# Designing a Nanobody Against an ABM Domain, Edit by Edit

The target is an ABM domain-containing protein from Verrucomicrobiae, and the binder is a nanobody. Residues are numbered sequentially along each chain.

Target: MFAVVVTIKAVSGKADDMIKALENNARHSRQEESCLKWEWSRHVDDPDKFAIYELYTDREAFLAHKASEHFAHWVEESTPCIEEKVAGQYDVTDPDVR

Starting nanobody: QVQLVESGGRLVQTGGSLRLSCAASGDTFGLEIVGWFRQAPGKEREFVAAINRKGNIIYYADSVAGRFTISRDNAKNTVALQMNSLKPEDTAIYYCAAIDLRLDYDGYDYWGQGTQVTVSS

Predicted starting complex, target first:
């Protein structure tokens, strides 16, 4: 399994637009067969901070996600809303198979 | 560090064909996804097609599926868009864009200047 962890600080006043982009990306990403999880969260203290947890069957599934049309829409909708972003890519070495 | 240059845009008649090319130069080793976008006057830029480096992952927008073909030549650092059965609504500036996996942001990192495609009735 392949994981992606993203943190975002939205531009002040753009949080609602960021949420719309997150909701649209989440909806389409969850329809990808090889996307096992796509979850976004809001920071407990800063309403302009968001986190995304993405889980794929493998790295090739993540590349397919980035090649998709809904990812391109995510880029177009989210880029004006992002002040700062940090993303990391991880191999899952101890998967939770419950 | 990376430059993308589109070519091949011109005037064609409805039902015609056109081949666009995107040449990449500079530090191109990290360019995993290359895509084509287009922007018609008064409209937002929209996704057209994308291809990965291996060429086994390909996506098309519904509006062009079956008419357009994206291909990639890694030896030449080029990506092509073959456009068949062109319609007036395909009239737009076509942009090449690329995702560099070495960068920590998951957007399209590099953009070309665009090439004009005009499809006459």
């Amino acid at each position: 399994m392949f994981a992606v962890v993203v943190t975002i600080k939205a531009v002040s006043g753009k949080a609602d637009d960021m949420i719309k982009a997150l909701e649209n990306n989440a909806r389409h990403s969850r329809q990808e067969e090889s996307c096992l999880k796509w979850e976004w969260s809001r920071h407990v203290d800063d309403p302009d901070k968001f986190a995304i947890y993405e889980l794929y069957t493998d790295r090739e599934a993540f590349l397919a996600h980035k090649a998709s049309e809904h990812f391109a829409h995510w880029v177009e909708e989210s880029t004006p809303c992002i002040e700062e972003k940090v993303a990391g890519q991880y191999d899952v070495t101890d998967p939770d198979v419950r | 560090q990376v430059q993308l240059v589109e070519s091949g845009g011109r005037l064609v008649q409805t039902g015609g064909s056109l081949r666009l090319s995107c040449a990449a130069s500079g530090d191109t080793f990290g360019l995993e996804i290359v895509g084509w976008f287009r922007q018609a006057p008064g409209k937002e830029r929209e996704f057209v097609a994308a291809i990965n480096r291996k060429g086994n992952i390909i996506y098309y927008a519904d509006s062009v599926a079956g008419r357009f073909t994206i291909s990639r030549d890694n030896a030449k650092n080029t990506v092509a868009l073959q456009m068949n059965s062109l319609k007036p609504e395909d009239t737009a500036i076509y942009y090449c864009a690329a995702i560099d996996l070495r960068l920590d942001y998951d957007g399209y990192d590099y953009w070309g200047q665009g090439t004009q495609v005009t499809v006459s009735s």

Every structure and every binding outcome described here comes from a computer model; none was measured in a lab.

## 1. D106I

In the starting nanobody, D106 sits in CDR3, packed against the target's F71 but close to the target's E54, which is also negative. What is the best estimate for D106I: does it strengthen, weaken or preserve predicted binding?

It strengthens it, by this estimate, and the edited design becomes the baseline. I106 itself makes only light contact with the target's F71 and K85. Elsewhere, the binder's K54 forms a salt bridge with E60, and L101 now packs on K66. A likely reason is the removal of a negative charge that sat near another negative charge.

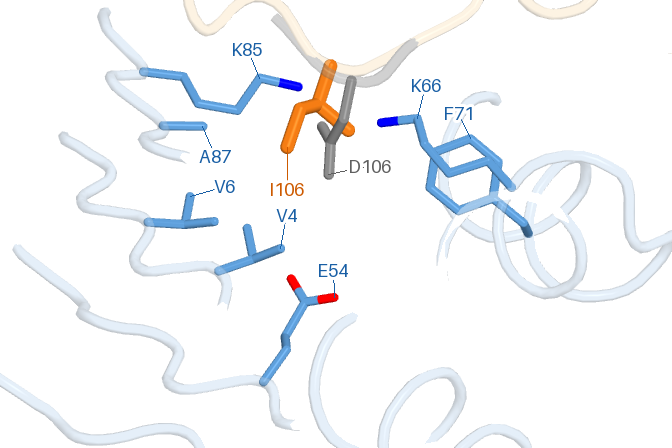
Close-up of D106I, with the old side chain in gray, the new one in orange and target residues including E54, F71 and K85 in blue. Throughout, dashed lines are the polar contacts of just the one model drawn; a bond that most other predictions lack is treated as absent in the text.

## 2. N52F/I99W

This design makes two edits. N52, in CDR2, has no steady contact with the target, while I99, in CDR3, packs on the target's K66 and F71. What does N52F/I99W do to the binder's predicted affinity?

It lowers it, and by a large margin, so the baseline stays as it was. The model cannot settle on an arrangement for this design, which leaves no contacts to interpret. Both edits bring in a bulky aromatic side chain, and one or both may simply be too large for the space available. The pair was tested together, so the blame can't be divided.

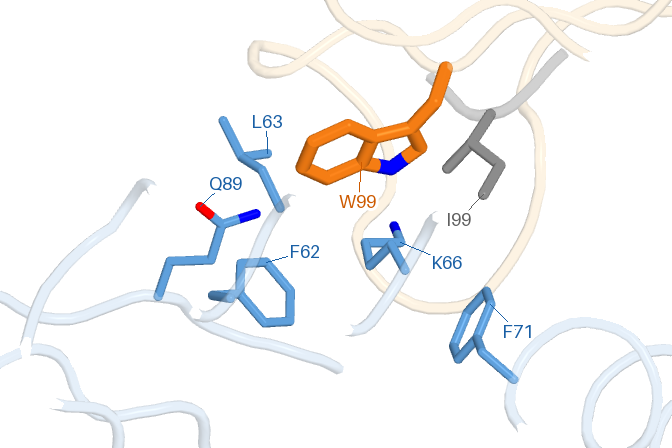
Close-up of I99W, with target residues F62, L63, K66, F71 and Q89.

## 3. N52V/I106W

Two edits again: N52 still lacks a steady contact, and I106, from the first design, only lightly touches the target's F71 and K85. Would you keep the N52V/I106W variant or drop it?

Keep it; predicted binding improves, and this becomes the new baseline. V52 now lies lightly against the target's L63 and A67, while W106 packs on V6, W74 and K85. The binder's I33 adds packing on K66, though I57 gives up its contact with L63. The extra nonpolar surface at both positions probably helps, but the design doesn't show how much each edit contributes.

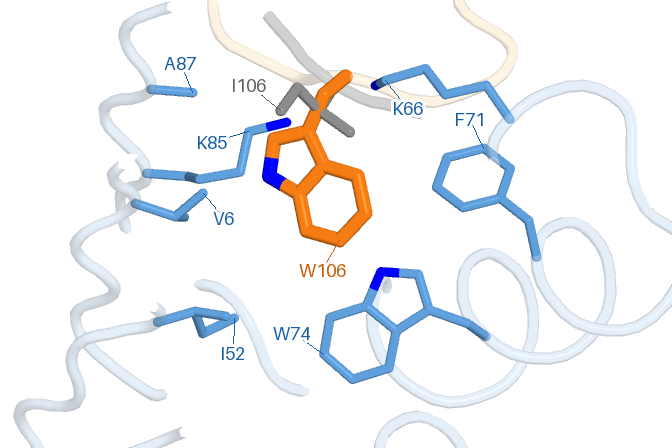
Close-up of I106W, with target residues including V6, F71, W74 and K85.

## 4. D104W

D104 is a CDR3 residue that lightly touches the target's K85, V86 and A87. Does D104W do anything to predicted binding at all?

Yes, it weakens it, and the baseline is unchanged. On paper the new residue looks busier, since W104 packs on the target's A87, G88 and Q89. More contact does not mean a better prediction here. One possible reason is that the edit removes a negative charge from the neighborhood of the positively charged K85.

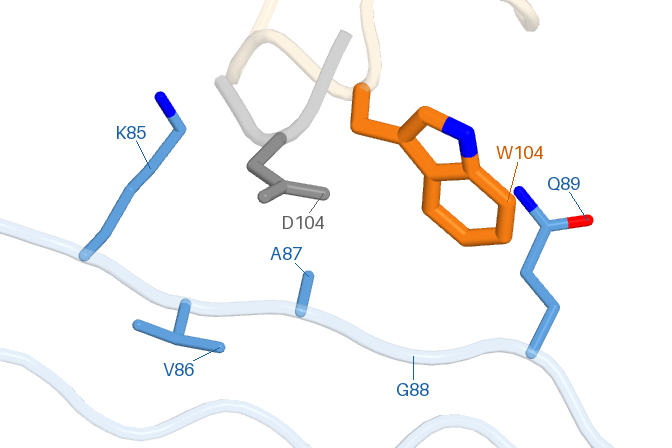
Close-up of D104W, with target residues K85, V86, A87, G88 and Q89.

## 5. I57V

I57, in CDR2, packs on the target's E60 and A64 in the baseline. How would you summarise the predicted consequence of I57V for binding?

Reduced binding, so the edit is not carried forward. V57 still packs on A64 but no longer reaches E60. Valine is a smaller version of isoleucine, with the same nonpolar character, so the lost contact is plausibly a matter of size.

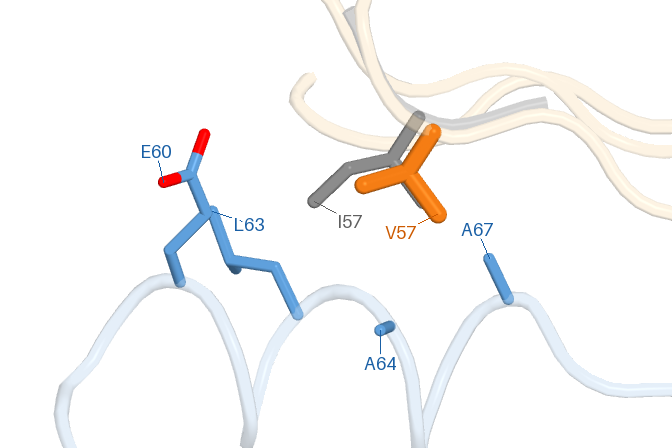
Close-up of I57V, with target residues E60, L63, A64 and A67.

## 6. I57S/D104E

This design changes two positions already seen: I57, packed on the target's E60 and A64, and D104, in light contact with K85, V86 and A87. Is it true that I57S/D104E would leave predicted binding unaffected?

No, binding is expected to drop, and sharply. The baseline stands. S57 keeps only a slight contact with A64, and E104 stays lightly placed near K85 and A87. Two salt bridges also disappear, E32 with the target's R59 and K54 with the target's E60, although I33 and V52 both gain packing on L63. Serine is small and polar where isoleucine was nonpolar, which may be part of the problem, but the two edits can't be separated.

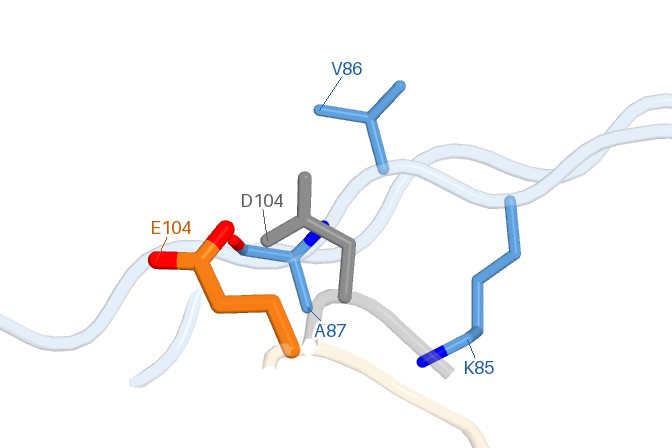
Close-up of D104E, with target residues K85, V86 and A87.

## 7. I57Q

Here position 57 changes alone, again starting from an isoleucine packed on the target's E60 and A64. What is the best estimate for I57Q: stronger, weaker or preserved predicted binding?

Weaker, by this estimate, and by a lot, so isoleucine stays. The contacts of Q57 itself look generous: its side chain hydrogen-bonds to the side chain of E60 and to the backbone of E60 and A64, and it still packs on A64. Nearby, though, Y59 loses both its hydrogen bond to the backbone of A64 and its packing on S68, while I33 gains packing on L63. The new hydrogen bonds apparently don't repay the cost of putting a polar side chain where a nonpolar one sat.

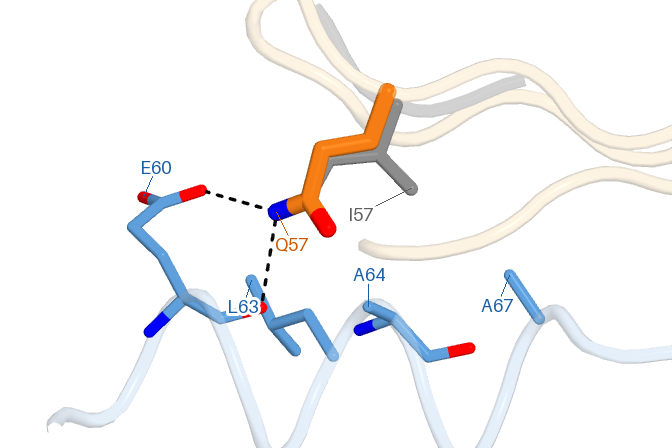
Close-up of I57Q, with target residues E60, L63, A64 and A67.

## 8. E32Y/Y108W

E32, in CDR1, forms a salt bridge with the target's R59 and packs on L63. Y108, in CDR3, lightly touches K66, A72 and V75. What does changing both, as E32Y/Y108W, do to predicted affinity?

It lowers it greatly, and neither edit is kept. The model gives no trustworthy placement for this design, so its new contacts can't be read. Tyrosine at 32 cannot supply the negative charge that paired with R59, which is a reasonable suspect, but the change at 108 may matter just as much.

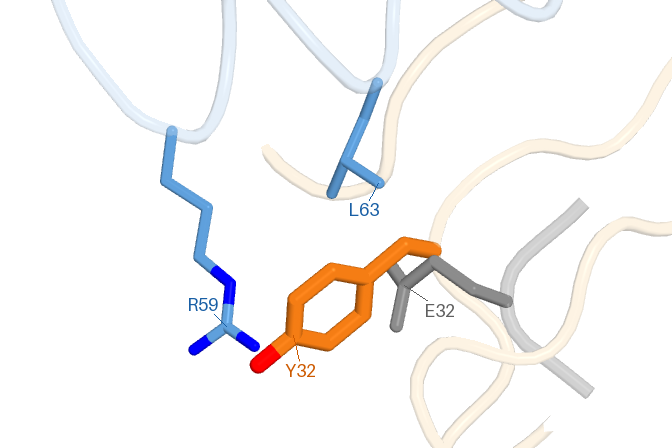
Close-up of E32Y, with target residues R59 and L63.

## 9. Y105D

Y105, in CDR3, lightly touches the target's K85. Would you keep the Y105D variant or drop it?

Drop it; predicted binding suffers, and the baseline holds. That may be surprising, because D105 forms a salt bridge with K85 and its backbone hydrogen-bonds to K66. At the same time, the salt bridge between the binder's E32 and the target's R59 is lost. One salt bridge gained against another lost could explain why there is no net benefit, though it doesn't fully account for the decline.

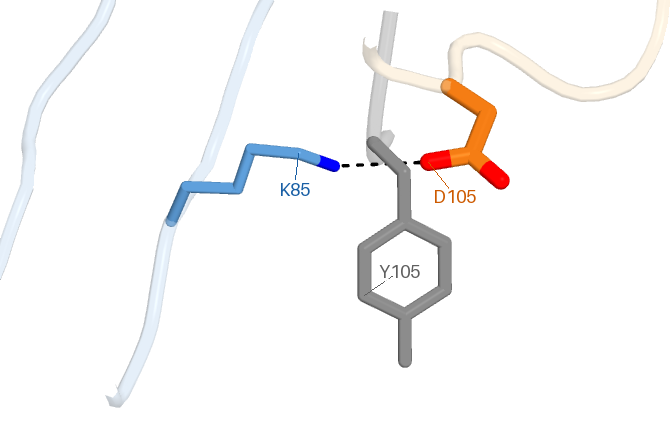
Close-up of Y105D, with target residue K85.

## 10. L101F

L101, in CDR3, packs on the target's F62, L63 and K66. Does L101F do anything to predicted binding?

Yes, it weakens it, so leucine remains in the baseline. F101 packs on R59 instead of the three residues L101 had touched, and the salt bridge between E32 and R59 is gone. Phenylalanine is also nonpolar, so the likelier issue is its larger, flatter shape, which doesn't settle among the same neighbors.

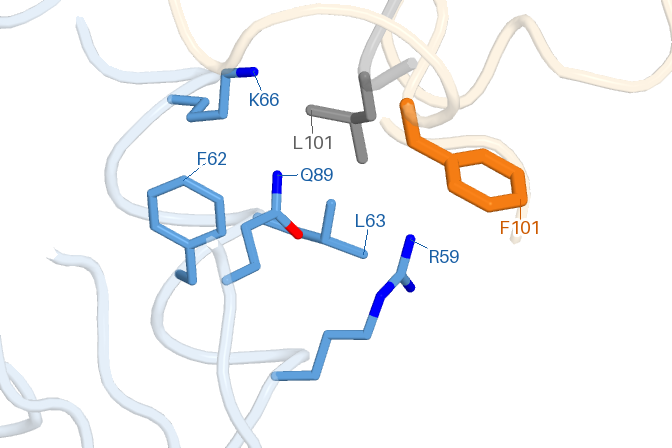
Close-up of L101F, with target residues R59, F62, L63, K66 and Q89.

## 11. E32W/W106V

This design replaces E32, which holds the salt bridge to the target's R59 and packs on L63, and W106, which packs on V6, W74 and K85. How would you summarise the predicted consequence of E32W/W106V?

Greatly reduced binding, with nothing carried forward. No reliable arrangement emerges from the model, so there are no new contacts to discuss. The edits remove a charge that had an opposite partner and shrink a large aromatic side chain. Either loss could hurt, and this design can't say which one does.

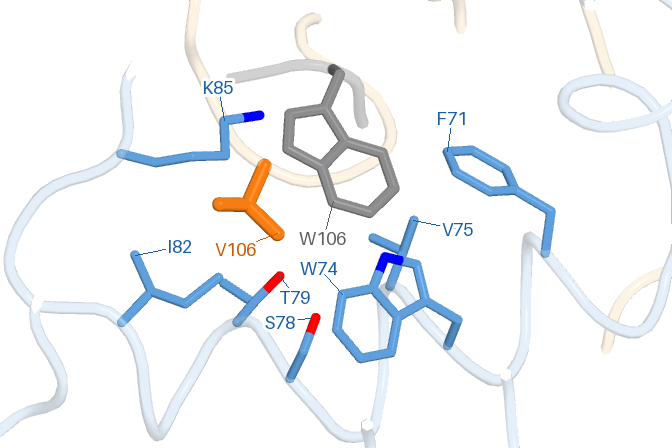
Close-up of W106V, with the variant laid onto the earlier design's pose, near target residues including F71, W74 and K85.

## 12. G107A

G107, in CDR3, lightly touches the target's F71 and V75. Is it true that G107A would leave predicted binding unaffected?

No, binding is predicted to drop, and glycine stays. A107 keeps a light contact with V75 and loses the one with F71. That is a small change, and the contacts alone don't explain the result well. Glycine is the most flexible residue, so even one added methyl group may restrict the loop.

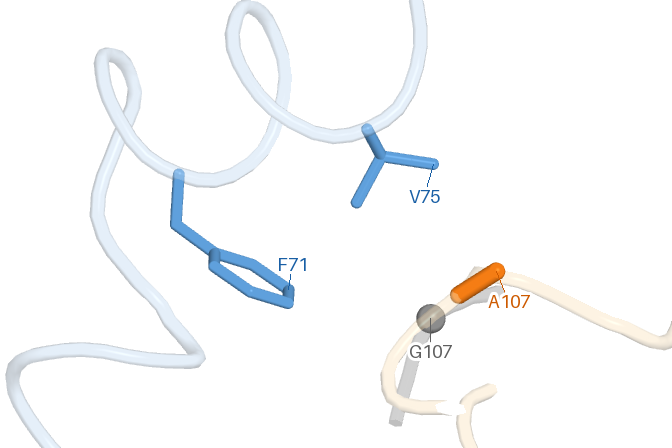
Close-up of G107A, with target residues F71 and V75.

## 13. V52N/I57L

V52 lies lightly against the target's L63 and A67, and I57 packs on E60 and A64. This design returns position 52 to its original asparagine while also changing 57. What is the best estimate for V52N/I57L: does predicted binding strengthen, weaken or hold?

It weakens, by this estimate, and heavily, so the baseline keeps both residues. The modelled complex is too uncertain to yield contacts. Asparagine puts a polar group back beside nonpolar L63 and A67, which may count against it, but the leucine at 57 came along too.

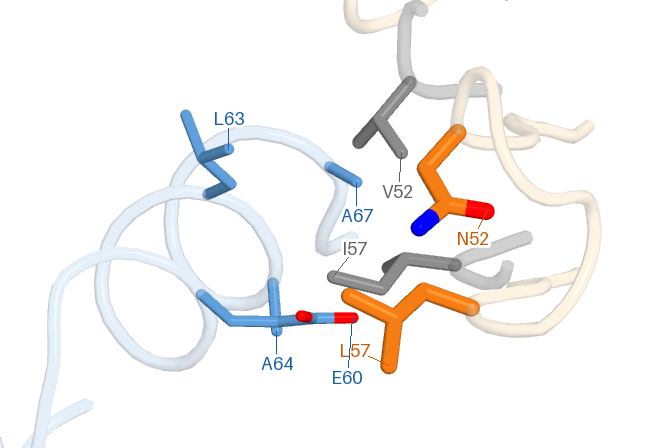
Close-up of V52N and I57L, with target residues E60, L63, A64 and A67.

## 14. I33F/G107R

I33, in CDR1, packs on the target's K66 and A67, while G107 lightly touches F71 and V75. What does I33F/G107R do to the binder's predicted affinity?

It lowers it by a wide margin, and the baseline is untouched. Once more the model finds no dependable pose. Both replacements are much bigger than the residues they displace, and arginine adds a positive charge, so crowding is a fair guess. Which edit is responsible remains open.

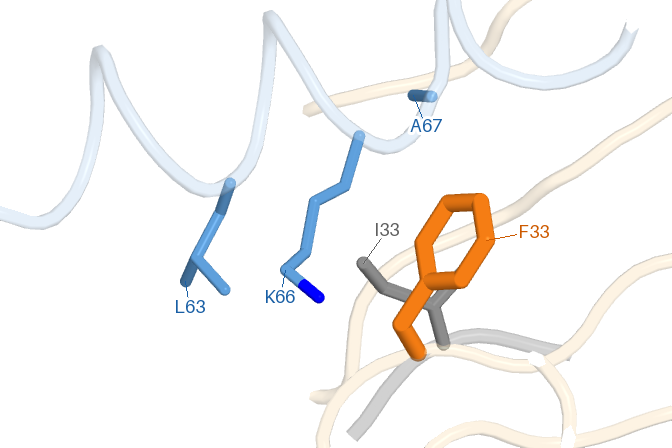
Close-up of I33F, with target residues L63, K66 and A67.

## 15. L101F/Y108D

L101F returns, this time with a partner. L101 packs on the target's F62, L63 and K66, and Y108 lightly touches K66, A72 and V75. Would you keep the L101F/Y108D variant or drop it?

Drop it; predicted binding suffers badly, and the baseline stays put. There is no confident structure from which to read contacts. L101F alone carried a smaller predicted loss, so adding Y108D seems to make matters worse, at least in that company. A charged aspartate facing nonpolar A72 and V75 is a plausible reason.

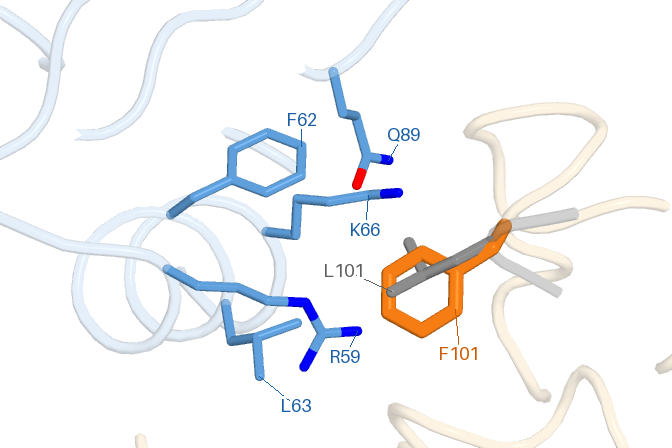
Close-up of L101F, with target residues R59, F62, L63, K66 and Q89.

## 16. I33W

I33 packs on the target's K66 and A67, and here it changes alone. Does I33W do anything to predicted binding?

Yes, it weakens it severely, so isoleucine is retained. The model can't place this variant with confidence, and its contacts are unknown. With no second edit to share the blame, the result points to position 33 itself. Tryptophan is nonpolar enough for the site, so its bulk is the likelier fault.

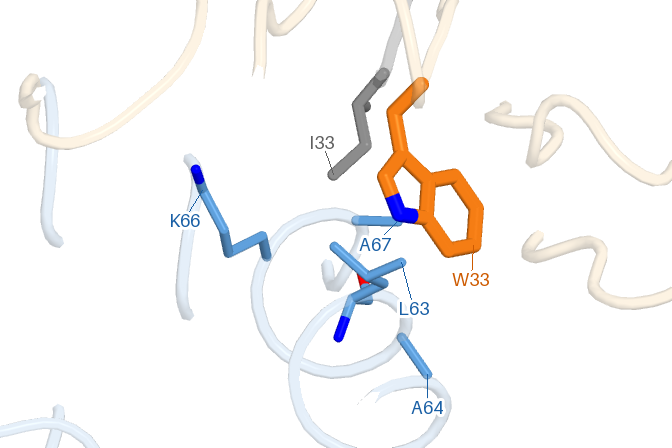
Close-up of I33W, with target residues L63, A64, K66 and A67.

## 17. I57L

I57 packs on the target's E60 and A64, and leucine is now tried there without a companion. How would you summarise the predicted consequence of I57L?

Reduced binding, so the baseline does not change. L57 actually keeps both contacts and adds L63. The losses lie elsewhere: K54 no longer bridges to E60, Y59 drops its hydrogen bond to the backbone of A64, and W106 no longer packs on W74. Leucine has the same size and polarity as isoleucine but a different shape, and that difference may be enough to disturb the neighbors.

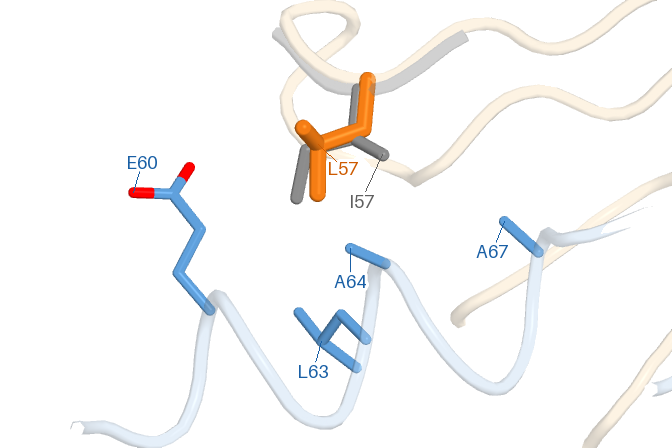
Close-up of I57L, with target residues E60, L63, A64 and A67.

## 18. Y105L

Y105 lightly touches the target's K85. Is it true that Y105L would leave predicted binding unaffected?

Yes, essentially unaffected, and the baseline keeps its tyrosine. L105 makes the same light contact with K85. With so little resting on this side chain in the baseline, swapping the aromatic ring for a smaller nonpolar group appears to cost nothing.

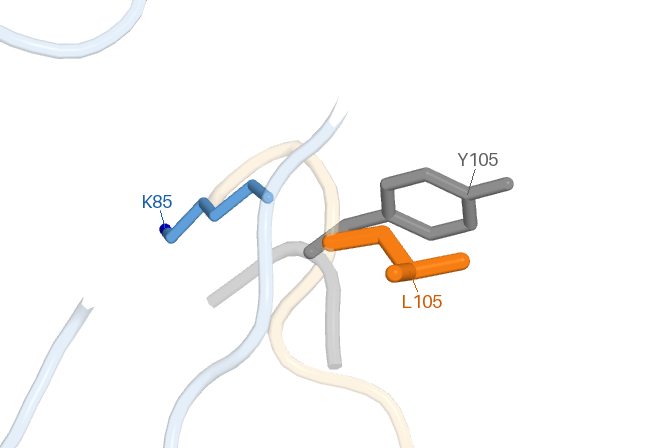
Close-up of Y105L, with target residue K85.

## 19. W106Q

W106 packs on the target's V6, W74 and K85. What is the best estimate for W106Q: does it strengthen, weaken or preserve predicted binding?

It strengthens it, by this estimate, and Q106 enters the baseline. Its side chain hydrogen-bonds to the backbone of the target's A87 and packs on that residue, while its own backbone hydrogen-bonds to K66. Neighbors gain as well: D104 packs on V86 and forms a backbone-to-backbone hydrogen bond with A87, and Y105 hydrogen-bonds to T79. L101 gives up its packing on K66. Glutamine is polar but uncharged, so it can form hydrogen bonds here without bringing back the negative charge of the original aspartate.

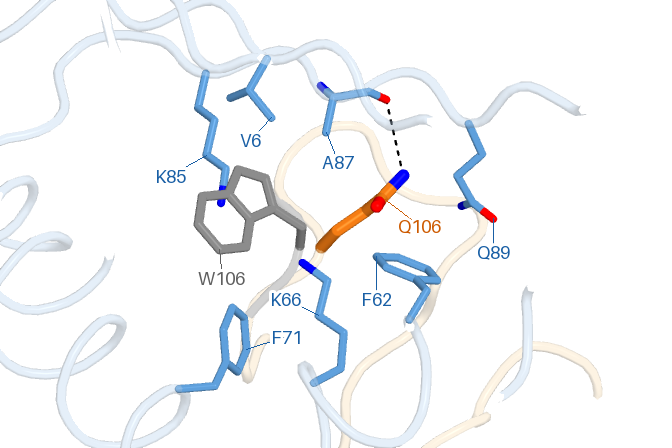
Close-up of W106Q, with target residues including V6, K66, K85 and A87.

## The final design

The last baseline is the overall best. It differs from the starting nanobody by only two edits, N52V and D106Q, and its predicted binding is far better.

Final nanobody: QVQLVESGGRLVQTGGSLRLSCAASGDTFGLEIVGWFRQAPGKEREFVAAIVRKGNIIYYADSVAGRFTISRDNAKNTVALQMNSLKPEDTAIYYCAAIDLRLDYQGYDYWGQGTQVTVSS

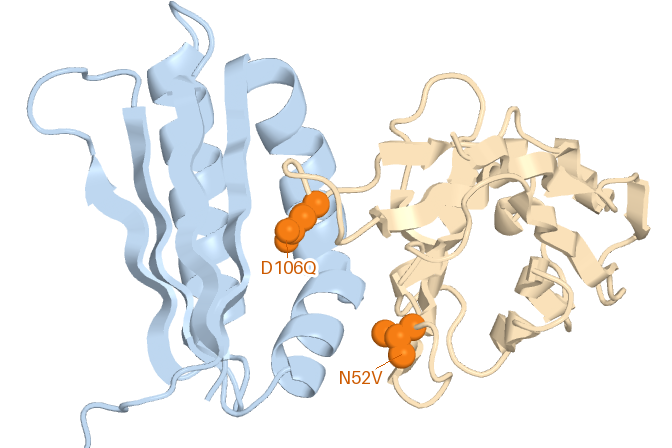
The whole final complex, with the target in pale blue, the binder in pale orange and the side chains that differ from the start as orange spheres.

## What this target wants from a binder

The predictions favor a compact nonpolar center framed by matched charges. The binder's I33, A50, I57 and Y59 gather around the target's A64 and A67, with I33 and I57 also touching K66 and E60. Position 57 is demanding: valine, leucine and glutamine each lowered predicted binding on their own, so isoleucine is the one to keep. Position 33 did not tolerate tryptophan. At 52, valine is favored over asparagine, though only in designs where another position changed too.

Around that center, the modelled salt bridges pair E32 with the target's R59, K54 with E60, and R45 with E76. Negative residues belong opposite R59, and positive ones opposite E60 and E76. This is sensible chemistry rather than a tested rule, since E32 changed only alongside other edits and K54 and R45 never changed.

In CDR3, leucine suits 101 better than phenylalanine, glycine suits 107 better than alanine, and aspartate suits 104 better than tryptophan. Position 105 accepts tyrosine or leucine but not aspartate. Position 106 moved from aspartate through isoleucine and tryptophan to glutamine, with predicted binding improving at each step, so an uncharged side chain that can hydrogen-bond near A87 looks best there.

What to avoid is extra bulk in the tight central positions, polar groups at 57, and negative charge at 106 near E54. A final caution is that several weaker designs gained contacts at the edited residue, so a new contact is worth little if its neighbors lose theirs.